# Designing a minibinder for a four helix bundle protein

The target is a four helix bundle protein from Sphingobacteriaceae.

Target sequence: MAKFQKFEELEIWKIAVEIAVEVYLLCDSEPLRSDWGMKDQIRRAACSMSDNIAEGFEYNNNPDFIRFLNYAKGSSGEFRNKLTILYRANKISQDVFNDLYAKSIELSGKTKSLIDYLKKFEADKKKK

Starting binder sequence: DVDVEDLDTDEEKEEFVKNSSPEDIFEKGLGLAMQANAEGDEKKAEKAKRILQLLAELKPEAAKGALSAVLPIN

Backbone model:
């Protein structure tokens, strides 16, 4: 088994995929299964996080990676917004809400830390 | 300036990590990983991962947030 630094090896990608998979499983049951509009929106927001991480990595340069990591972080905020609506509307349990919300916060924080570090490196490189 | 592609032993990688800034180590390690992905080179990918792991081990407070985004660390 070869070990790569592919986007699949990134911790933030793994967290984003866990979120997306859980959302798909959640959407297989009522009440979300029948709420076509919200189901479509929350799945798109969940997938957008991992999609942007993967795409950013594949450009193989820091400026593009930073740009797409910012898109992924933005998608995590949209996702938490939709989770909150679903929770307050009694469409998901407290346990589901807490779990997905915490994972999204973890993803957002780790992504921000990576963005900030890469920006600092790019700024320092230009000063030399 | 060290070409991390030429680091073959753990001793060489440790020496690089000990003598380099965390920013340089992280950028070169991640850069090597991106290069390995573009080329499909498994040995470069393992080398890149090892360099980033050594950064986490030898300079644990440096770049901890950024490292946690790419490695399974606390």
């Amino acid at each position: 088994m070869a070990k790569f630094q592919k986007f699949e090896e990134l911790e933030i990608w793994k967290i984003a995929v866990e979120i997306a998979v859980e959302v798909y499983l959640l959407c297989d049951s009522e009440p979300l299964r029948s709420d076509w509009g919200m189901k479509d929106q929350i799945r798109r927001a969940a997938c957008s996080m991992s999609d942007n991480i993967a795409e950013g990595f594949e450009y193989n340069n820091n400026p593009d990676f930073i740009r797409f990591l910012n898109y992924a972080k933005g998608s995590s905020g949209e996702f938490r917004n939709k989770l909150t609506i679903l929770y307050r509307a009694n469409k998901i349990s407290q346990d589901v809400f807490n779990d997905l919300y915490a994972k999204s916060i973890e993803l957002s924080g780790k992504t921000k830390s990576l963005i900030d570090y890469l920006k600092k490196f790019e700024a320092d490189k230009k000063k030399k | 300036d060290v070409d991390v592609e030429d680091l073959d032993t753990d001793e060489e990688k440790e020496e690089f990590v000990k003598n380099s800034s965390p920013e340089d180590i992280f950028e070169k390690g991640l850069g090597l990983a991106m290069q390995a992905n573009a080329e499909g080179d498994e040995k470069k990918a393992e080398k890149a991962k090892r360099i980033l792991q050594l950064l986490a081990e030898l300079k644990p407070e440096a770049a901890k947030g950024a490292l946690s985004a790419v490695l399974p660390i606390n």

All structures and binding effects described here are computed, not measured.

## Candidate 1: alanine 66 to valine

What happens when alanine 66, in the binder's fourth helix, becomes valine?

Result: Computed binding goes down. Ala66 rests against the target's Leu114 and Tyr117, whereas the valine version cannot be placed reliably on the target. A branched side chain may crowd this spot, and valine also suits a helix less well. The starting design remains the parent sequence, on which the next change is made.

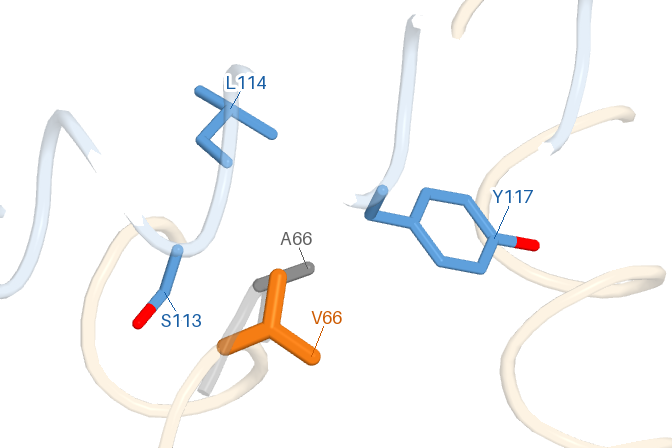
Alanine 66 to valine near target Ser113, Leu114 and Tyr117, with the old side chain gray, the new one orange and target residues blue. These views use one predicted model apiece and draw its polar contacts as dashes; only those that persist from model to model count as bonds in the text.

## Candidate 2: methionine 34 to lysine

How does changing methionine 34 to lysine, in the binder's second helix, affect the prediction?

Result: The change is predicted to weaken binding. Met34 lies among the target's Phe57, Asn60, Asn61 and Phe65, and with lysine the binder's position becomes uncertain. Both side chains are long and flexible, but lysine's charged tip is probably costly to bury in this partly aromatic patch. Methionine stays.

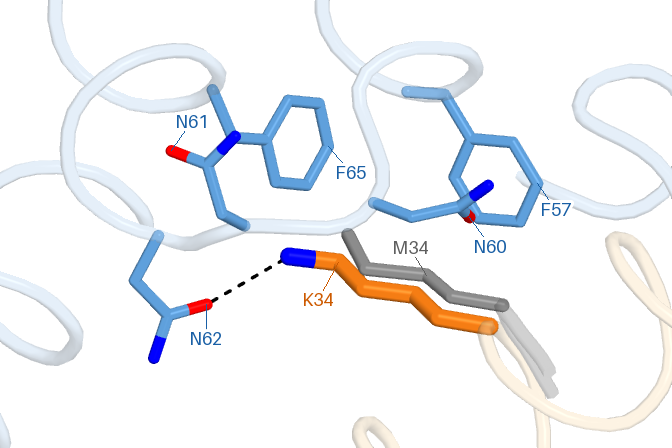
Methionine 34 to lysine, with target Phe57, Asn60, Asn61, Asn62 and Phe65.

## Candidate 3: alanine 45 to lysine

What follows from changing alanine 45 to lysine in the binder's third helix?

Result: This is a predicted loss. Ala45 touches Phe4, in the loop that begins the target chain. No dependable model of the lysine complex emerges, but a long, charged side chain plausibly has too little room so near that loop. The change is dropped.

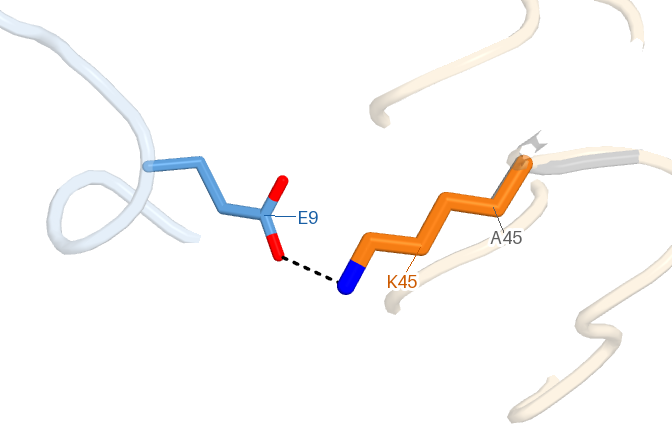
Alanine 45 to lysine on superimposed binders, with target Glu9.

## Candidate 4: phenylalanine 26 to tyrosine, glutamate 46 to glutamine

How does the binder fare with phenylalanine 26 changed to tyrosine in helix 2 and glutamate 46 to glutamine in helix 3?

Result: It comes out behind in the prediction. Phe26 sits against target Leu114 and Tyr117, while Glu46 has no consistent partner. The new contacts are uncertain. Burying tyrosine's hydroxyl in a nonpolar patch could be the problem, though the two changes cannot be separated. Neither is kept.

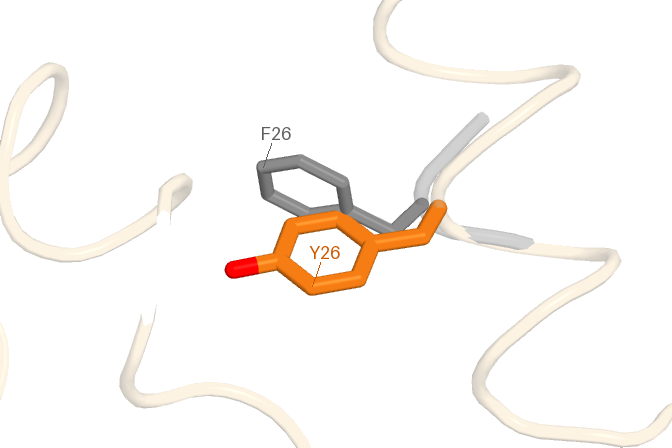
Phenylalanine 26 to tyrosine on superimposed binders, with no target residue near enough to draw.

## Candidate 5: alanine 69 to tryptophan, valine 70 to tryptophan

What if alanine 69 and valine 70, in the binder's fourth helix, both become tryptophan?

Result: The pair is expected to hurt binding. Ala69 forms backbone hydrogen bonds with the backbone of target Glu11 and Ile12 and nestles against Lys110 and Leu114. Val70 meets target Leu10. The altered binder finds no convincing fit, perhaps because such large rings prevent the close approach that backbone bonding needs. The parent sequence stands.

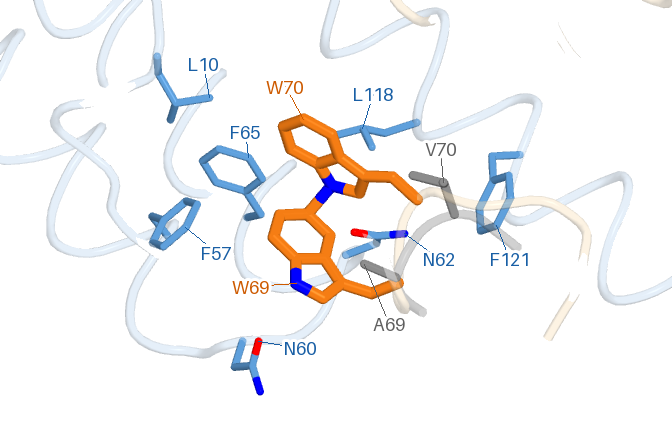
Alanine 69 and valine 70 to tryptophan on superimposed binders, with target residues including Leu10, Phe57, Phe65 and Phe121.

## Candidate 6: alanine 45 to glycine

What is the effect of changing alanine 45 to glycine in the binder's third helix?

Result: Computed binding goes up. Where alanine simply touched target Phe4, Gly45 forms a hydrogen bond with it, backbone to backbone. Binder Lys49 gives up its salt bridge to target Glu9 and leans on Phe4, and binder Glu27 gains a hydrogen bond to target Asn62.

Glycine usually destabilizes a helix, but removing the methyl group seems to let the two backbones meet. That reading also fits the predicted loss with lysine here. This candidate becomes the parent sequence.

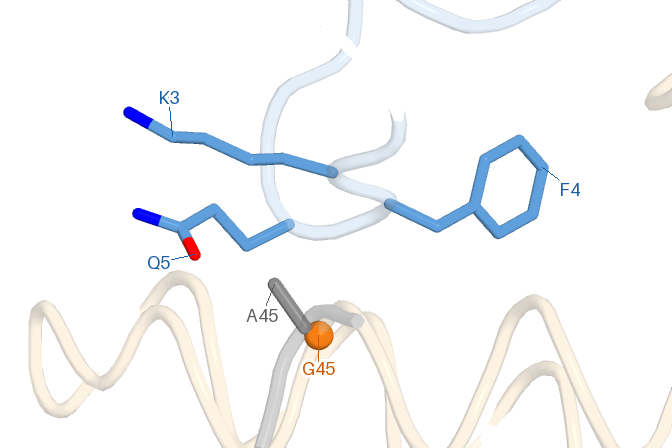
Alanine 45 to glycine beside target Lys3, Phe4 and Gln5.

## Candidate 7: glutamate 42 to histidine, alanine 63 to arginine

Which way does the prediction move when the binder's glutamate 42 becomes histidine and alanine 63 becomes arginine?

Result: Computed binding goes down sharply. In the parent sequence, Glu42 in helix 3 contacts target Lys3 and Gln5, forming a salt bridge with the lysine. Ala63, in a loop, touches target Tyr117. The new complex is too uncertain to read. Histidine removes the negative charge facing Lys3 and arginine may crowd Tyr117, so either could contribute. Both are discarded.

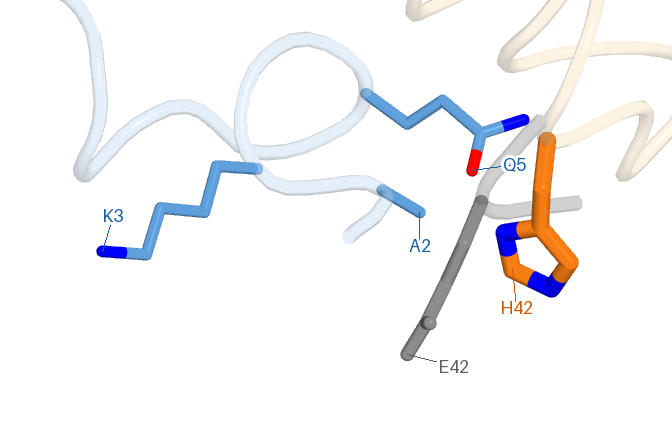
Glutamate 42 to histidine, with target Ala2, Lys3 and Gln5.

## Candidate 8: glutamate 23 to valine, lysine 49 to leucine

What comes of changing glutamate 23 to valine in the binder's second helix and lysine 49 to leucine in its third?

Result: This is a large predicted gain. Glu23 contacts target Tyr117 and Lys120, with a salt bridge to the latter. Val23 loses the bridge but keeps both neighbors and adds Phe121. Leu49 retains lysine's contacts with target Ala2 and Phe4 and adds Lys3.

Nonpolar side chains probably suit these aromatic surroundings better than charged ones, although neither change can be credited alone. Both join Gly45 in the parent sequence.

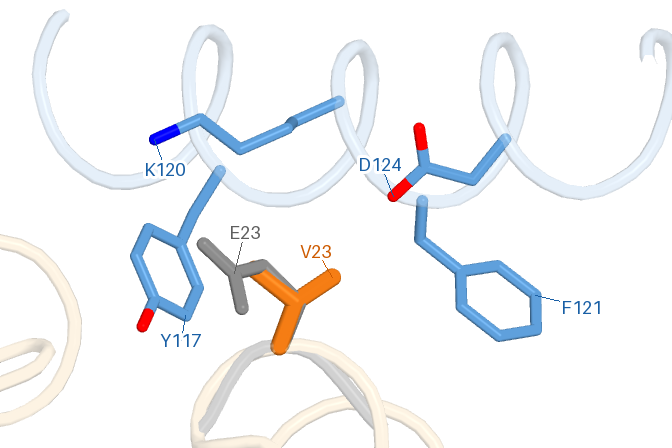
Glutamate 23 to valine, with target Tyr117, Lys120, Phe121 and Asp124.

## Candidate 9: aspartate 24 to glycine

How does the binder respond when aspartate 24, in helix 2, becomes glycine?

Result: It comes out far behind in the prediction. Either residue only grazes target Phe121, and binder Pro72 loses its contact with target Glu11. These contacts do not explain so large an effect. Glycine may loosen the helix that carries Val23, Phe26 and Glu27. Aspartate is retained.

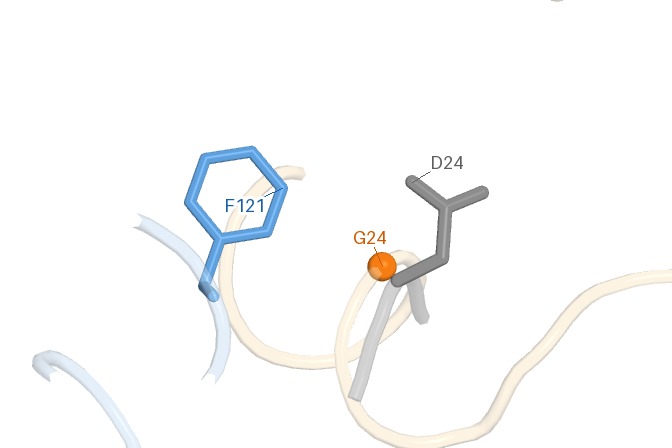
Aspartate 24 to glycine near target Phe121.

## Candidate 10: asparagine 37 to tyrosine, aspartate 41 to asparagine

What happens with asparagine 37 changed to tyrosine in the binder's second helix and aspartate 41 to asparagine in the following loop?

Result: The pair is predicted to weaken binding greatly. Asn37 touches target Gln5 and Phe57 and hydrogen bonds to Glu58 and Asn60. Tyr37 lies against Phe7, Glu8, Phe57 and Glu58 but makes neither bond. Binder position 41 stays peripheral, brushing Phe7 instead of Gln5.

Elsewhere, binder Val23, Gln35 and Ala66 gain contacts, while Leu30, Ala33 and Ala36 lose theirs with target Leu118, Phe4 and Gln5, respectively. The bulky ring may shift the interface at the expense of well matched polar bonds, but its role is not isolated. Neither change is kept.

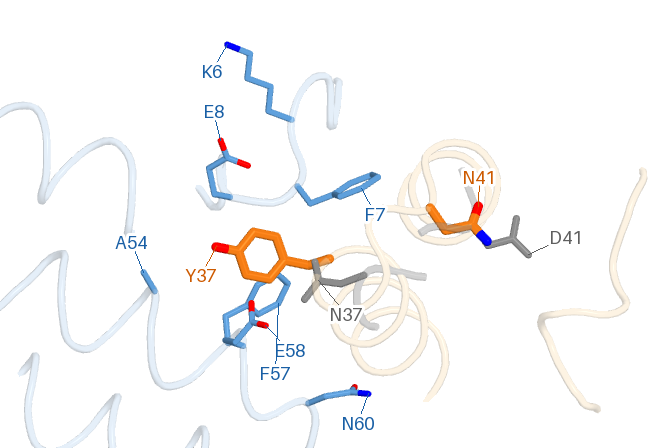
Asparagine 37 to tyrosine and aspartate 41 to asparagine, with target residues including Phe7, Glu8, Phe57, Glu58 and Asn60.

## Candidate 11: leucine 30 to proline

What does changing leucine 30 to proline do in the binder's second helix?

Result: It brings a large predicted loss. Leu30 reaches target Phe4, Phe65 and Leu118, linking distant parts of that chain. With proline, no trustworthy arrangement is found. Proline lacks both leucine's reach and the amide hydrogen needed within a helix, so it probably distorts the binding surface. Leucine stays.

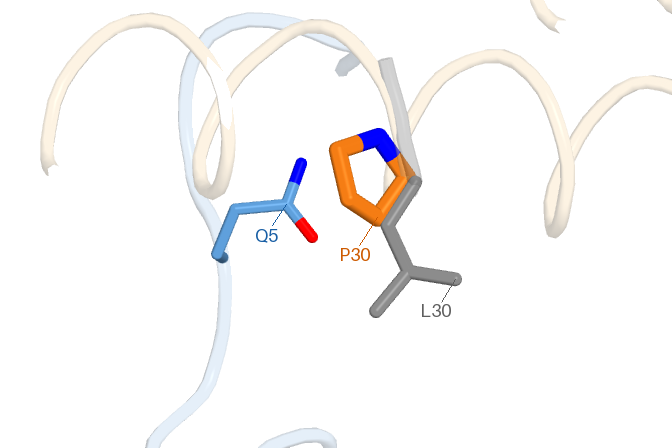
Leucine 30 to proline on superimposed binders, with target Gln5.

## Candidate 12: alanine 66 to histidine, alanine 69 to aspartate

How do alanine 66 to histidine and alanine 69 to aspartate, both in the binder's fourth helix, affect the outcome?

Result: Computed binding goes down steeply. Ala66 touches target Tyr117, and Ala69 bonds to the backbone of target Glu11 and Ile12 beside Lys110 and Leu114. The replacements cannot be located with confidence. Although aspartate might seem a partner for Lys110, this and the earlier enlargements suggest there is little spare room here. Both alanines remain.

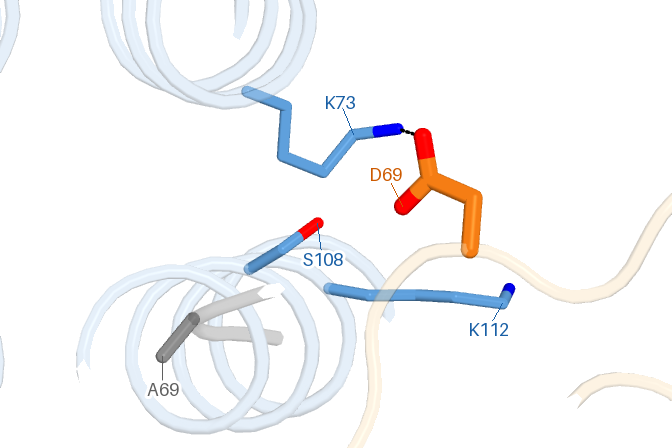
Alanine 69 to aspartate on superimposed binders, with target Lys73, Ser108 and Lys112.

## Candidate 13: phenylalanine 26 to methionine, aspartate 41 to asparagine

What if the binder's phenylalanine 26 becomes methionine while aspartate 41 becomes asparagine?

Result: This is expected to hurt binding badly. Phe26 presses against target Leu114 and Tyr117, whereas Asp41 hardly reaches Gln5. How the altered binder sits is unclear. Flexible methionine may be a poor substitute for a flat ring, but asparagine 41 also appears in candidate 10 and could share the blame. The parent sequence is unchanged.

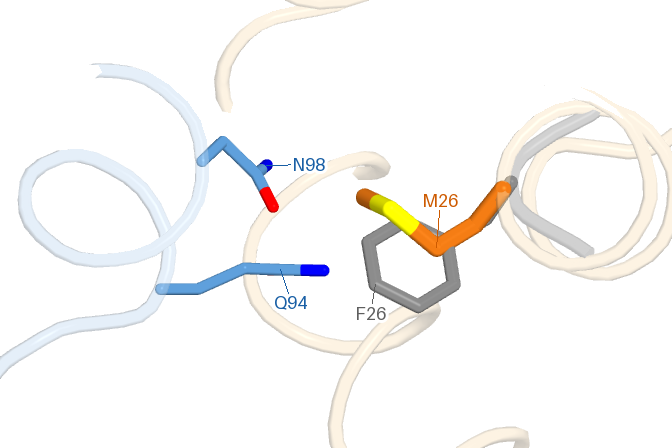
Phenylalanine 26 to methionine on superimposed binders, with target Gln94 and Asn98.

## Candidate 14: methionine 34 to aspartate, valine 70 to phenylalanine

Where does the binder stand after changing methionine 34 to aspartate and valine 70 to phenylalanine?

Result: It falls far behind in the prediction. Met34 covers the target patch around Phe57 and Phe65, and Val70 fits among target Phe4, Leu10 and Leu114. No reliable new contacts can be read. Aspartate, like lysine earlier, would put a charge against the aromatic patch, while phenylalanine may overfill valine's space. Neither is carried forward.

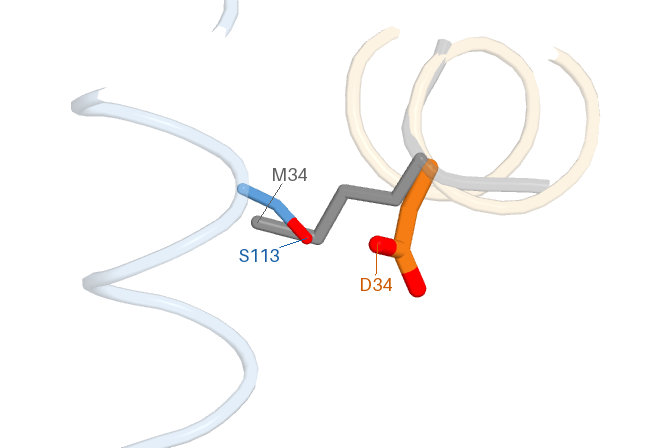
Methionine 34 to aspartate on superimposed binders, with target Ser113.

## Candidate 15: alanine 33 to asparagine

What is predicted for alanine 33 to asparagine in the binder's second helix?

Result: A large loss of binding is predicted. Ala33 lies against target Phe4, and the asparagine version has no well defined position on the target. A larger, polar group probably fits poorly beside that ring. Alanine is kept.

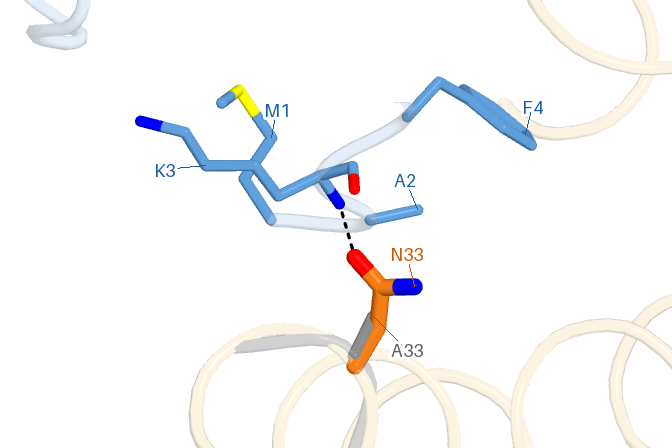
Alanine 33 to asparagine on superimposed binders, with target Met1, Ala2, Lys3 and Phe4.

## Candidate 16: alanine 33 to glutamine

How does changing the binder's alanine 33 to glutamine compare with the parent sequence?

Result: It is predicted to weaken binding severely. Alanine's contact with target Phe4 again gives way to an uncertain complex. Glutamine is longer and more flexible than asparagine, yet both fare poorly, suggesting that bulk, polarity or both are unwelcome here. The change is set aside.

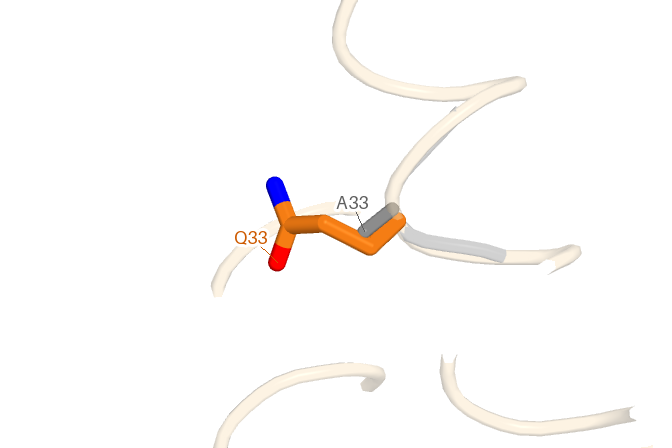
Alanine 33 to glutamine on superimposed binders, with no target residue within drawing range.

## Candidate 17: asparagine 37 to serine, leucine 49 to alanine

What happens when the binder's asparagine 37 becomes serine and leucine 49 becomes alanine?

Result: Computed binding goes down. Ser37 keeps the contact with target Phe57 and the hydrogen bond to Glu58, but trades the bond to Asn60 for one to the backbone of Gln5. Ala49 still touches target Lys3 and Phe4 but no longer Ala2. Binder Glu42 gains a salt bridge with Lys3, while Leu30 loses touch with target Leu118. The shorter side chains may fill the interface less completely, though their separate effects are unknown. Neither is adopted.

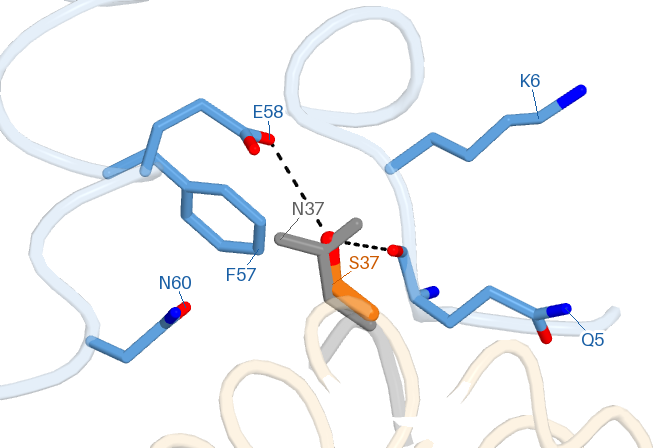
Asparagine 37 to serine, with target Gln5, Lys6, Phe57, Glu58 and Asn60.

## What this target wants from a binder

Candidate 8 is the best design overall, far ahead of the start in predicted binding and with a confidently modelled interface. It carries glutamate 23 to valine, alanine 45 to glycine and lysine 49 to leucine.

Final binder sequence: DVDVEDLDTDEEKEEFVKNSSPVDIFEKGLGLAMQANAEGDEKKGEKALRILQLLAELKPEAAKGALSAVLPIN

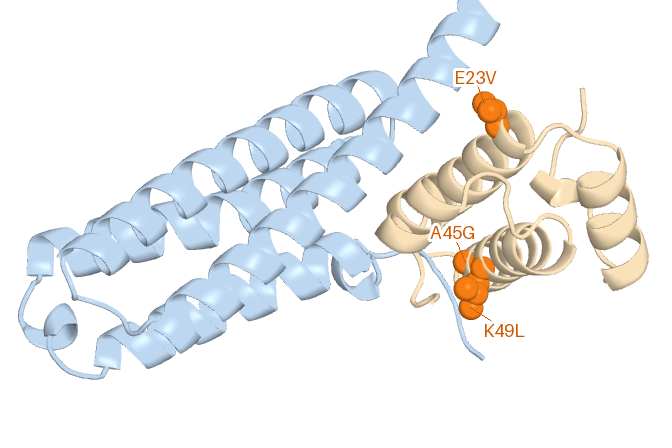
The whole complex, with the target pale blue, the binder pale orange and the side chains that differ from the start as orange spheres.

The predictions favor a close, nonpolar fit around target Phe4. Binder Leu30, Leu49, Leu52 and Val70 supply the hydrophobic surface, Ala33 stays small, and Gly45 bonds to the target's backbone.

Along the target helix bearing Leu114, Tyr117 and Phe121, they favor phenylalanine at binder position 26, valine at 23 (tested only with Leu49) and alanines at 63, 66 and 69, the last also bonding to the backbone of target Glu11 and Ile12. Near target Phe57, they favor an uncharged Met34 and an Asn37 that hydrogen bonds to Glu58 and Asn60. The preferences at binder positions 23, 26, 37, 49, 63, 69 and 70 rest on paired changes and are less certain.

The predictions argue against charge at binder position 34, extra bulk at the closely fitted small residues, and helix breakers at 24 or 30. Glycine is favored at 45, where it gains a backbone bond. Salt bridges need not be preserved at all costs, since both predicted gains give one up.